# Fitting a nanobody to a PRC-barrel domain

How can a binder cover exposed hydrophobic side chains while also satisfying the charges and backbone groups between them? This site on a PRC-barrel domain-containing protein poses that problem to a nanobody, mixing aromatic and aliphatic residues with acidic and basic ones. Nothing here rests on measurement: every structure and every effect on binding is a prediction.

Target sequence: MTDFMADSRNDLIASDRVEGTDVYNREGEHLGKIDNFMVEKRSGQVRYAVLSFGGFLGIGNDHYPLPWSVLTYDTDKGGYVIDLDKDVLDNAPRYAADARPDYDEAYGRNVYQYYGVVYPW

Starting nanobody: QVQLQESGGGLVQAGGSLRLSCAAAGRSISTYDMGWFRQAPGKEREFVGTMYSAFGSTYYADSVKGRFIISRDNAKNTVYLQMNSLKPEDTAVYYCAAYKISLSTLEEYVYWGQGTQVTVSS

Computed backbone of the complex, before any changes:
């Protein structure tokens, strides 16, 4: 995993260096890794980070679409922290990695509304 | 604490349809991922499909994809498995399961139903 502190002088990071970055909860427990992120085709804006964690009864992997703004990079942990209340995390939207939904406007509004983040579209 | 009870099993001819119900008591299943498993005699329990709590996304085993449909009625605290185009290979005891994992604590909550027999005759 790339050292984000070494890149702090640059406001940009390559996408393949974000992918695979560890993700932790507020308590410091390791949840999983960033699998990918969803970028708006025309503007290039990142709309979601996709956390890979768990699976229904250990079957497969689940994906958690997260608005980018709910992630904070923590240099001590070398990864992202989801700094959200327990109730928000416990009911977080998710899907099986092999059955990704259409990330259409209705889906996006529901995910952003769930996290209390202003939907930019 | 969640108690799950399946119903709707029975004997059906190949090519037929059957709808299973899984009624939950004790707590709302609205925040649980709900799934179906099946077990034929002498075989290990096999995943059939799941419906996630948030936004209703579904995921099915390849052997049933396109034939089985999971739905949920939160007002009745019940999940359903609509089984179409049934084959003798679908003969099994079908189990409903409720699953939740907390991202804040990593605690897992798992509840299983008692099972209902489905027999598909040729």
């Amino acid at each position: 995993m790339t050292d984000f502190m070494a890149d702090s002088r640059n406001d940009l990071i390559a996408s393949d260096r974000v992918e695979g970055t560890d993700v932790y909860n507020r308590e410091g427990e390791h949840l999983g890794k960033i699998d990918n992120f969803m970028v708006e085709k025309r503007s290039g804006q990142v709309r979601y980070a996709v956390l890979s964690f768990g699976g229904f009864l250990g079957i497969g992997n689940d994906h958690y679409p997260l608005p980018w703004s709910v992630l904070t990079y923590d240099t001590d942990k070398g990864g992202y922290v989801i700094d959200l209340d327990k109730d928000v995390l416990d009911n977080a939207p998710r899907y099986a990695a092999d059955a990704r939904p259409d990330y259409d406007e209705a889906y996006g509004r529901n995910v952003y509304q769930y996290y209390g983040v202003v939907y930019p579209w | 604490q969640v108690q799950l009870q399946e119903s709707g099993g029975g004997l059906v001819q190949a090519g037929g349809s059957l709808r299973l119900s899984c009624a939950a008591a004790g707590r709302s299943i609205s925040t649980y991922d709900m799934g179906w498993f099946r077990q034929a005699p002498g075989k290990e329990r096999e995943f059939v499909g799941t419906m996630y709590s948030a936004f209703g996304s579904t995921y099915y085993a390849d052997s049933v994809k396109g034939r089985f449909i999971i739905s949920r009625d939160n007002a009745k605290n019940t999940v359903y498995l609509q089984m179409n185009s049934l084959k003798p290979e679908d003969t099994a005891v079908y189990y409903c399961a409720a699953y939740k994992i907390s991202l804040s604590t990593l605690e897992e909550y798992v509840y299983w139903g008692q099972g209902t027999q489905v027999t598909v005759s040729s």

Numbering runs sequentially along each chain, without an antibody scheme. All edits are to the binder, and each variant is made from the running best, initially the starting nanobody.

## 1. S57F and L103F

Is a variant with S57F in CDR2 and L103F in CDR3 predicted to bind at least as well as the running best?

No, it falls short. Replacing serine, the binder's Phe57 keeps the target's Tyr95 and also reaches Pro101 and Tyr107. The binder's Leu103 lies against the target's Leu31, Phe53, Tyr64 and Leu89, whereas phenylalanine leaves both aromatics and shifts toward Ile82 and Lys86. The neighbouring binder serines, Ser102 and Ser104, each lose a hydrogen bond. The ring may displace CDR3, though either edit could be responsible.

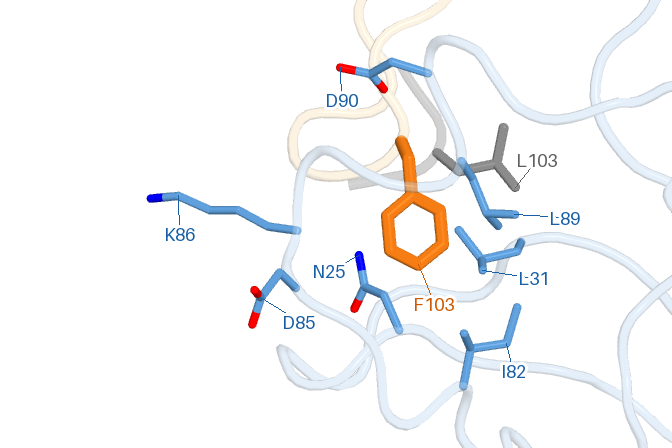
L103F near the target's Leu31, Ile82, Lys86 and Leu89, with the old side chain gray, the new one orange and target residues blue. Throughout, dashed lines are the polar contacts of just the one model drawn; some don't hold up in repeat predictions, and the text doesn't count them.

## 2. S57F and I101M

How does predicted binding respond to S57F with I101M?

It is severely impaired. This time the binder's Phe57 touches the target's Pro101 and Tyr107 but gives up Tyr95. In CDR3, Met101 rests on the target's Phe53 just as isoleucine does. Flexible methionine may brace the loop less well than a branched side chain, but the contacts do not explain so large a drop.

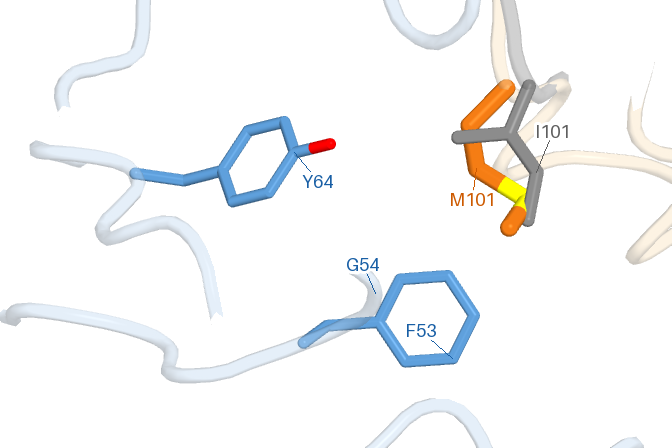
I101M beside the target's Phe53, Gly54 and Tyr64.

## 3. G35M and T50F

Would G35M with T50F be expected to raise or lower binding?

Lower it sharply, with no reliable complex predicted. In the running best, Gly35 in CDR1 grazes the target's Phe56, and Thr50 in CDR2 lies against it. These small residues probably leave room for the target's ring, which methionine and phenylalanine together would crowd.

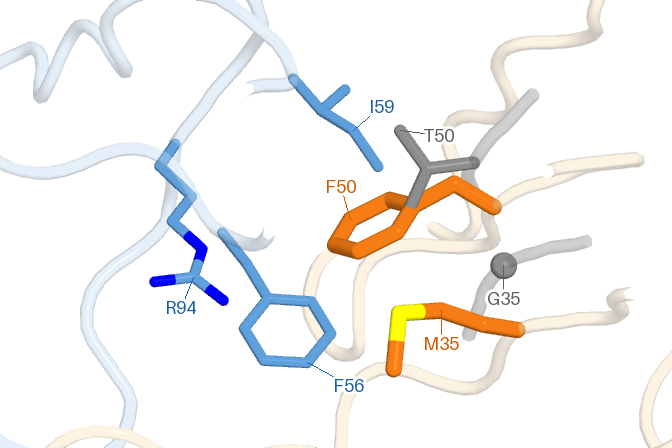
T50F and G35M near the target's Phe56, Ile59 and Arg94.

## 4. Y99N and L106M

If Y99N and L106M are made in CDR3, does predicted binding suffer?

Yes, badly, and the model cannot place the binder with confidence. The binder's Tyr99 covers the target's Phe56 and Leu57, while its Leu106 meets Glu29 and Phe53. Small, polar asparagine is a poor substitute for an aromatic cover, a plausible cause that cannot be separated from the methionine edit.

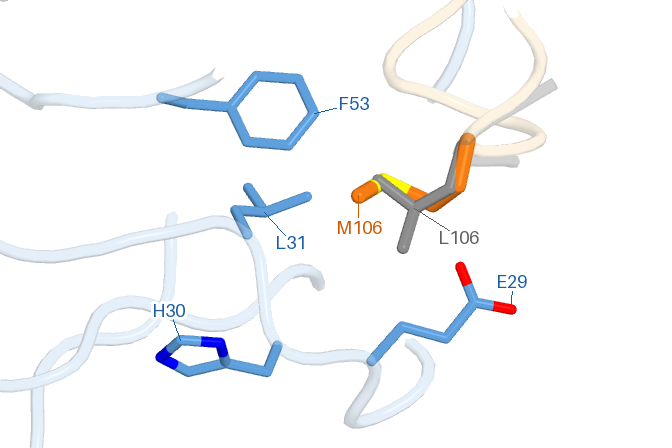
L106M beside the target's Glu29, His30, Leu31 and Phe53.

## 5. D33E and F55V

Does D33E with F55V at least match the running best in predicted binding?

No, it falls far short and has no dependable docked structure. Asp33 in CDR1 forms a salt bridge with the target's Arg94, close to the like-charged Asp62. Phe55 in CDR2 covers the target's Pro93, Tyr107, Asn110 and Val111. Lengthening the acid could upset the charge arrangement, and shrinking the ring could uncover that patch.

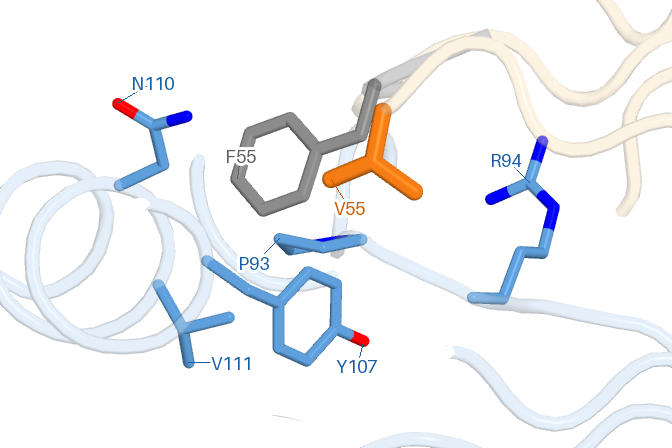
F55V near the target's Pro93, Tyr107, Asn110 and Val111.

## 6. L106H

What is the predicted binding outcome of L106H?

Improved binding. Like leucine, the binder's His106 lies against the target's Phe53, but it exchanges contact with Glu29 for a hydrogen bond to the His30 backbone. An imidazole ring can pack and hydrogen-bond at once, which seems to suit this border between polar and hydrophobic surface, despite a few contacts lost elsewhere. This variant becomes the running best.

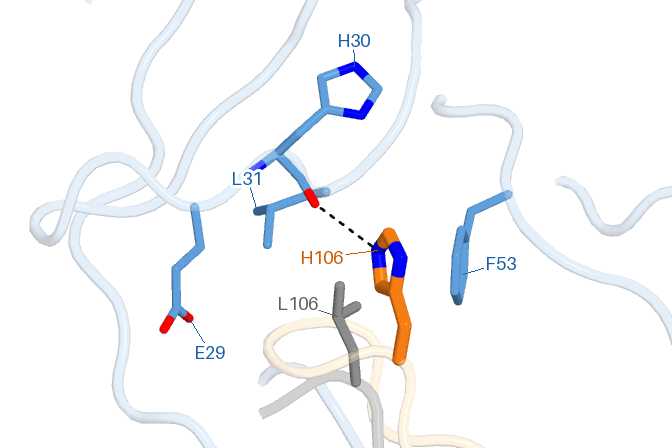
L106H beside the target's Glu29, His30, Leu31 and Phe53.

## 7. D33E

Is D33E alone likely to raise or lower binding?

Lower it greatly, in the prediction. Glutamate keeps the salt bridge to the target's Arg94, the contact with Phe56 and the proximity to Asp62. However, the binder's Ser53 loses its hydrogen bond to Arg94. The extra methylene may disturb the network around the arginine, so conserving charge is apparently not enough.

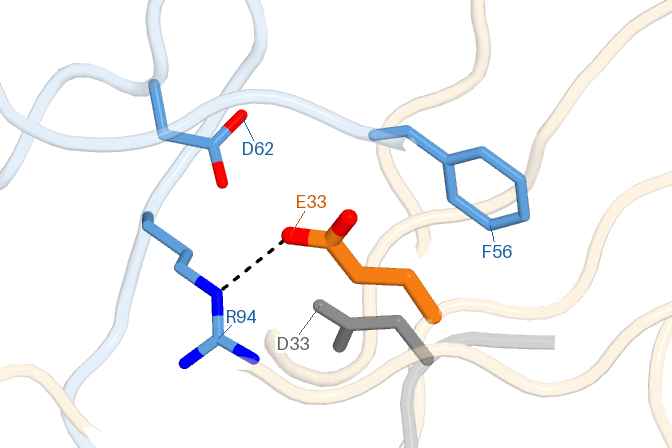
D33E among the target's Phe56, Asp62 and Arg94.

## 8. S53G and S104E

Would modelled binding suffer from S53G with S104E?

Yes, heavily, leaving no credible pose. Glycine removes the CDR2 hydroxyl that bonds to the target's Arg94. In CDR3, Ser104 touches the target's Lys86, and glutamate might pair with that lysine, but it also brings negative charge toward a region bearing Glu29, Asp85 and Asp90. Either edit could do the damage.

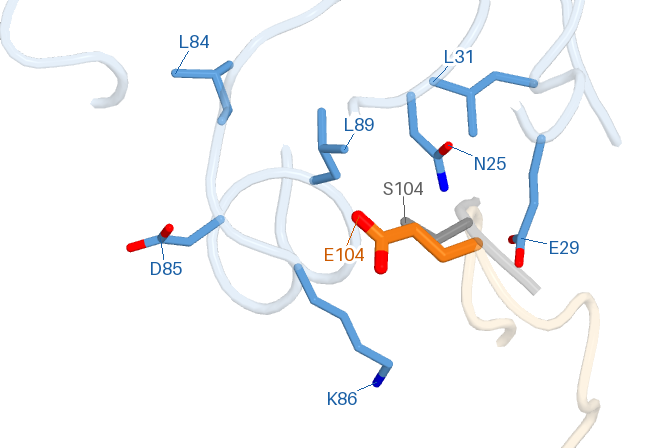
S104E near the target's Asn25, Glu29, Asp85 and Lys86.

## 9. H106A

The bar is binding as good as the running best, so is H106A predicted to clear it?

No, it misses by a wide margin. Alanine loses the hydrogen bond to the target's His30 backbone and only brushes Phe53. Some binder contacts with the target's Phe56, Leu57 and Ile59 also disappear. Since leucine serves here without that hydrogen bond, the position probably needs bulk, with polar bonding a further benefit.

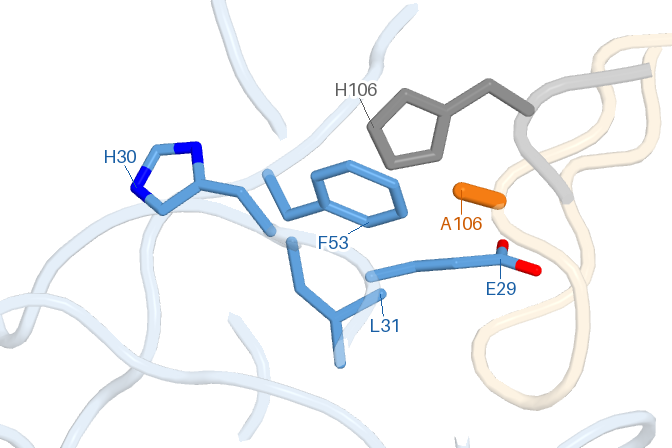
H106A beside the target's Glu29, His30, Leu31 and Phe53.

## 10. A54S and L103Q

How is predicted binding best described for A54S with L103Q?

As greatly impaired, with no trustworthy arrangement of the chains. Ala54 in CDR2 only skims the target from Asn91 to Arg94, whereas the binder's Leu103 sits among the target's Leu31, Leu51, Phe53, Tyr64 and Leu89. Burying glutamine's polar amide in that hydrophobic pocket is the likelier problem, although neither edit is tested alone.

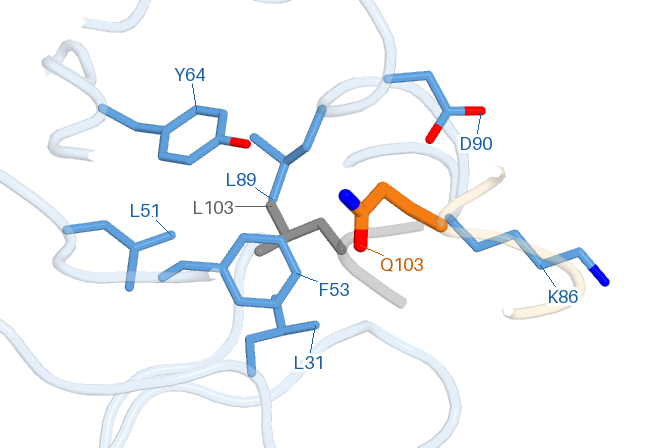
L103Q among the target's Leu31, Leu51, Phe53, Tyr64 and Leu89.

## 11. Y52F

Should Y52F in CDR2 be expected to raise or lower binding?

Lower it, and by a lot. The binder's Tyr52 hydrogen-bonds to the target's Asp62 and lies along Arg94, Tyr95 and Ala96. Phenylalanine keeps Tyr95 and Ala96 and adds Ala99, but loses Asp62 and Arg94. The binder's Asp33 and Phe47 also come away from the target's Phe56. The hydroxyl appears to anchor the ring and satisfy the target's carboxylate.

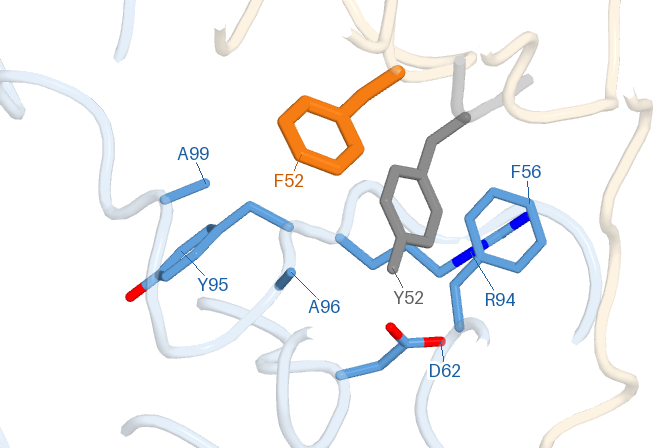
Y52F near the target's Asp62, Arg94, Tyr95 and Ala96.

## 12. S57N and L103P

If S57N and L103P are made, is binding predicted to suffer?

No, it improves. The binder's Asn57 trades serine's contact with the target's Tyr95 for a hydrogen bond to the Arg94 backbone. Nearby, the binder's Tyr52 and Tyr59 gain hydrogen bonds to the target's Ala96 backbone and Asp98, respectively.

The binder's Pro103 gives up the target's Leu31 and Leu51 and a backbone hydrogen bond to Asp90, but packs against Phe53, Tyr64, Leu89 and Asp90. Proline may stiffen CDR3 while keeping the pocket nonpolar. The credit cannot be divided, and both edits join L106H in the running best.

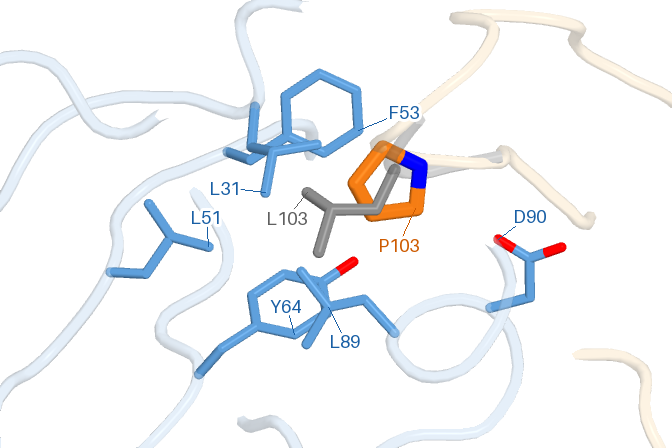
L103P among the target's Phe53, Tyr64, Leu89 and Asp90.

## 13. D33E and F55W

Is D33E with F55W expected to bind at least as well as the running best?

No, it falls far below, with no convincing bound structure. Tryptophan puts a larger ring where the binder's Phe55 meets the target's Pro93 and Tyr107. Yet D33E, beside the target's Arg94, is already very costly alone in an earlier background, so this result says little about tryptophan.

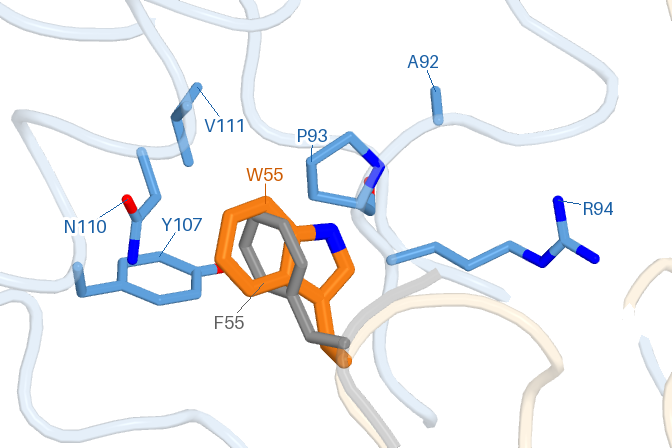
F55W near the target's Pro93, Tyr107, Asn110 and Val111.

## 14. D33L

What does D33L do to predicted binding?

It impairs it severely, and no pose is well supported. Leucine removes the repulsion from the target's Asp62 and could suit Phe56, but cannot form the salt bridge to Arg94. Together with the glutamate result, this suggests that the site needs both aspartate's charge and its short reach.

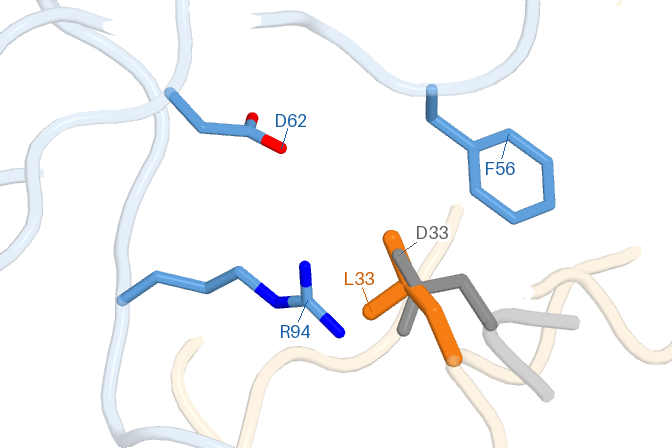
D33L among the target's Phe56, Asp62 and Arg94.

## 15. F55L

Would F55L be expected to raise or lower binding?

Neither, as predicted binding is about unchanged. The binder's Leu55 keeps the target's Pro93, Tyr107 and Asn110 and loses Val111. The patch seems to need hydrophobic cover more than an aromatic ring. With no clear gain, the running best retains phenylalanine.

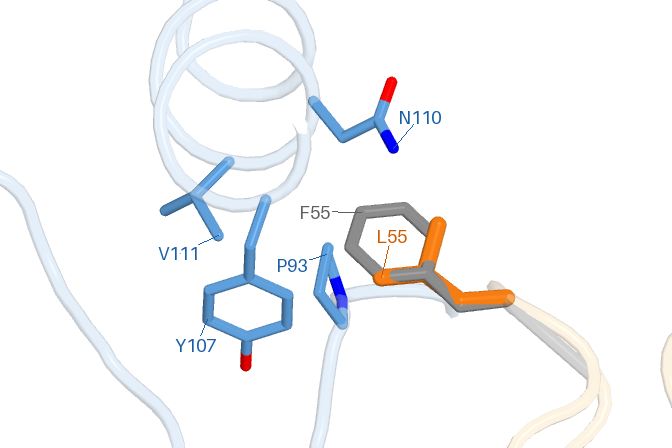
F55L beside the target's Pro93, Tyr107, Asn110 and Val111.

## 16. A54M

Does modelled binding suffer with A54M?

No, it holds roughly steady. Where the binder's alanine makes only glancing contact, methionine reaches the target's Asn91, Pro93 and Tyr114. At this apparently peripheral position, the added packing may merely repay the cost of ordering a flexible side chain. The edit is not carried forward.

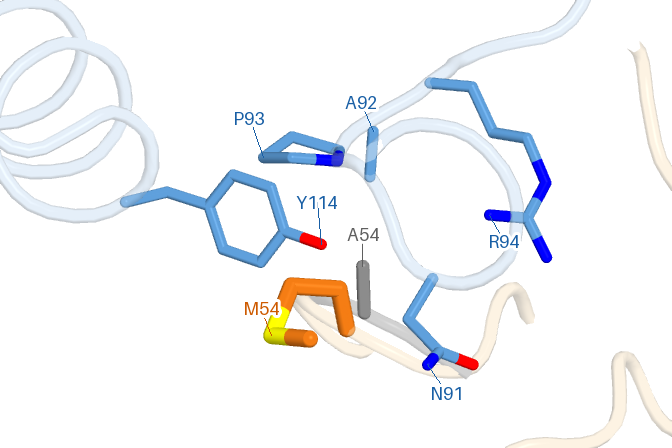
A54M near the target's Asn91, Pro93 and Tyr114.

## What the target asks of a binder

The best design carries S57N, L103P and L106H. It is predicted to bind far better than the starting nanobody, with a confidently modelled interface.

Final sequence: QVQLQESGGGLVQAGGSLRLSCAAAGRSISTYDMGWFRQAPGKEREFVGTMYSAFGNTYYADSVKGRFIISRDNAKNTVYLQMNSLKPEDTAVYYCAAYKISPSTHEEYVYWGQGTQVTVSS

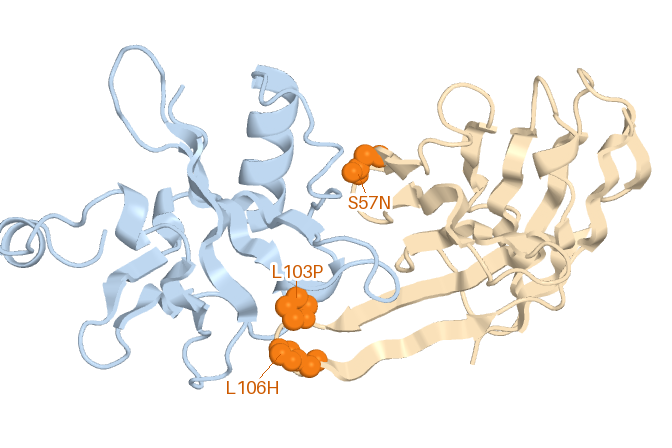
The whole final complex, with the target pale blue, the binder pale orange and side chains that differ from the start as orange spheres.

Around the target's Arg94 and Asp62, the predictions favor precise polar partners: the binder's Asp33 and Tyr52, supported by Ser53. Glutamate or leucine at binder position 33 and phenylalanine at 52 are the clearest substitutions to avoid.

The target's Phe56, Leu57 and Ile59 rest against the binder's Phe37, Phe47, Tyr99, Val110 and Trp112. The predictions favor preserving this hydrophobic surface and avoiding added bulk at binder positions 35 and 50 together.

Near the target's Phe53, they favor histidine at binder position 106, which both packs and bonds to the backbone, while alanine appears too small. Proline at binder position 103 is favored together with asparagine at 57. Phenylalanine at either position and glutamine at 103 appear only in pairs with weaker predicted binding.

Binder position 55 accepts phenylalanine or leucine, and 54 accepts alanine or methionine. Overall, the predictions favor well-fitted hydrophobic side chains and well-placed hydrogen bonds over simply adding contact area.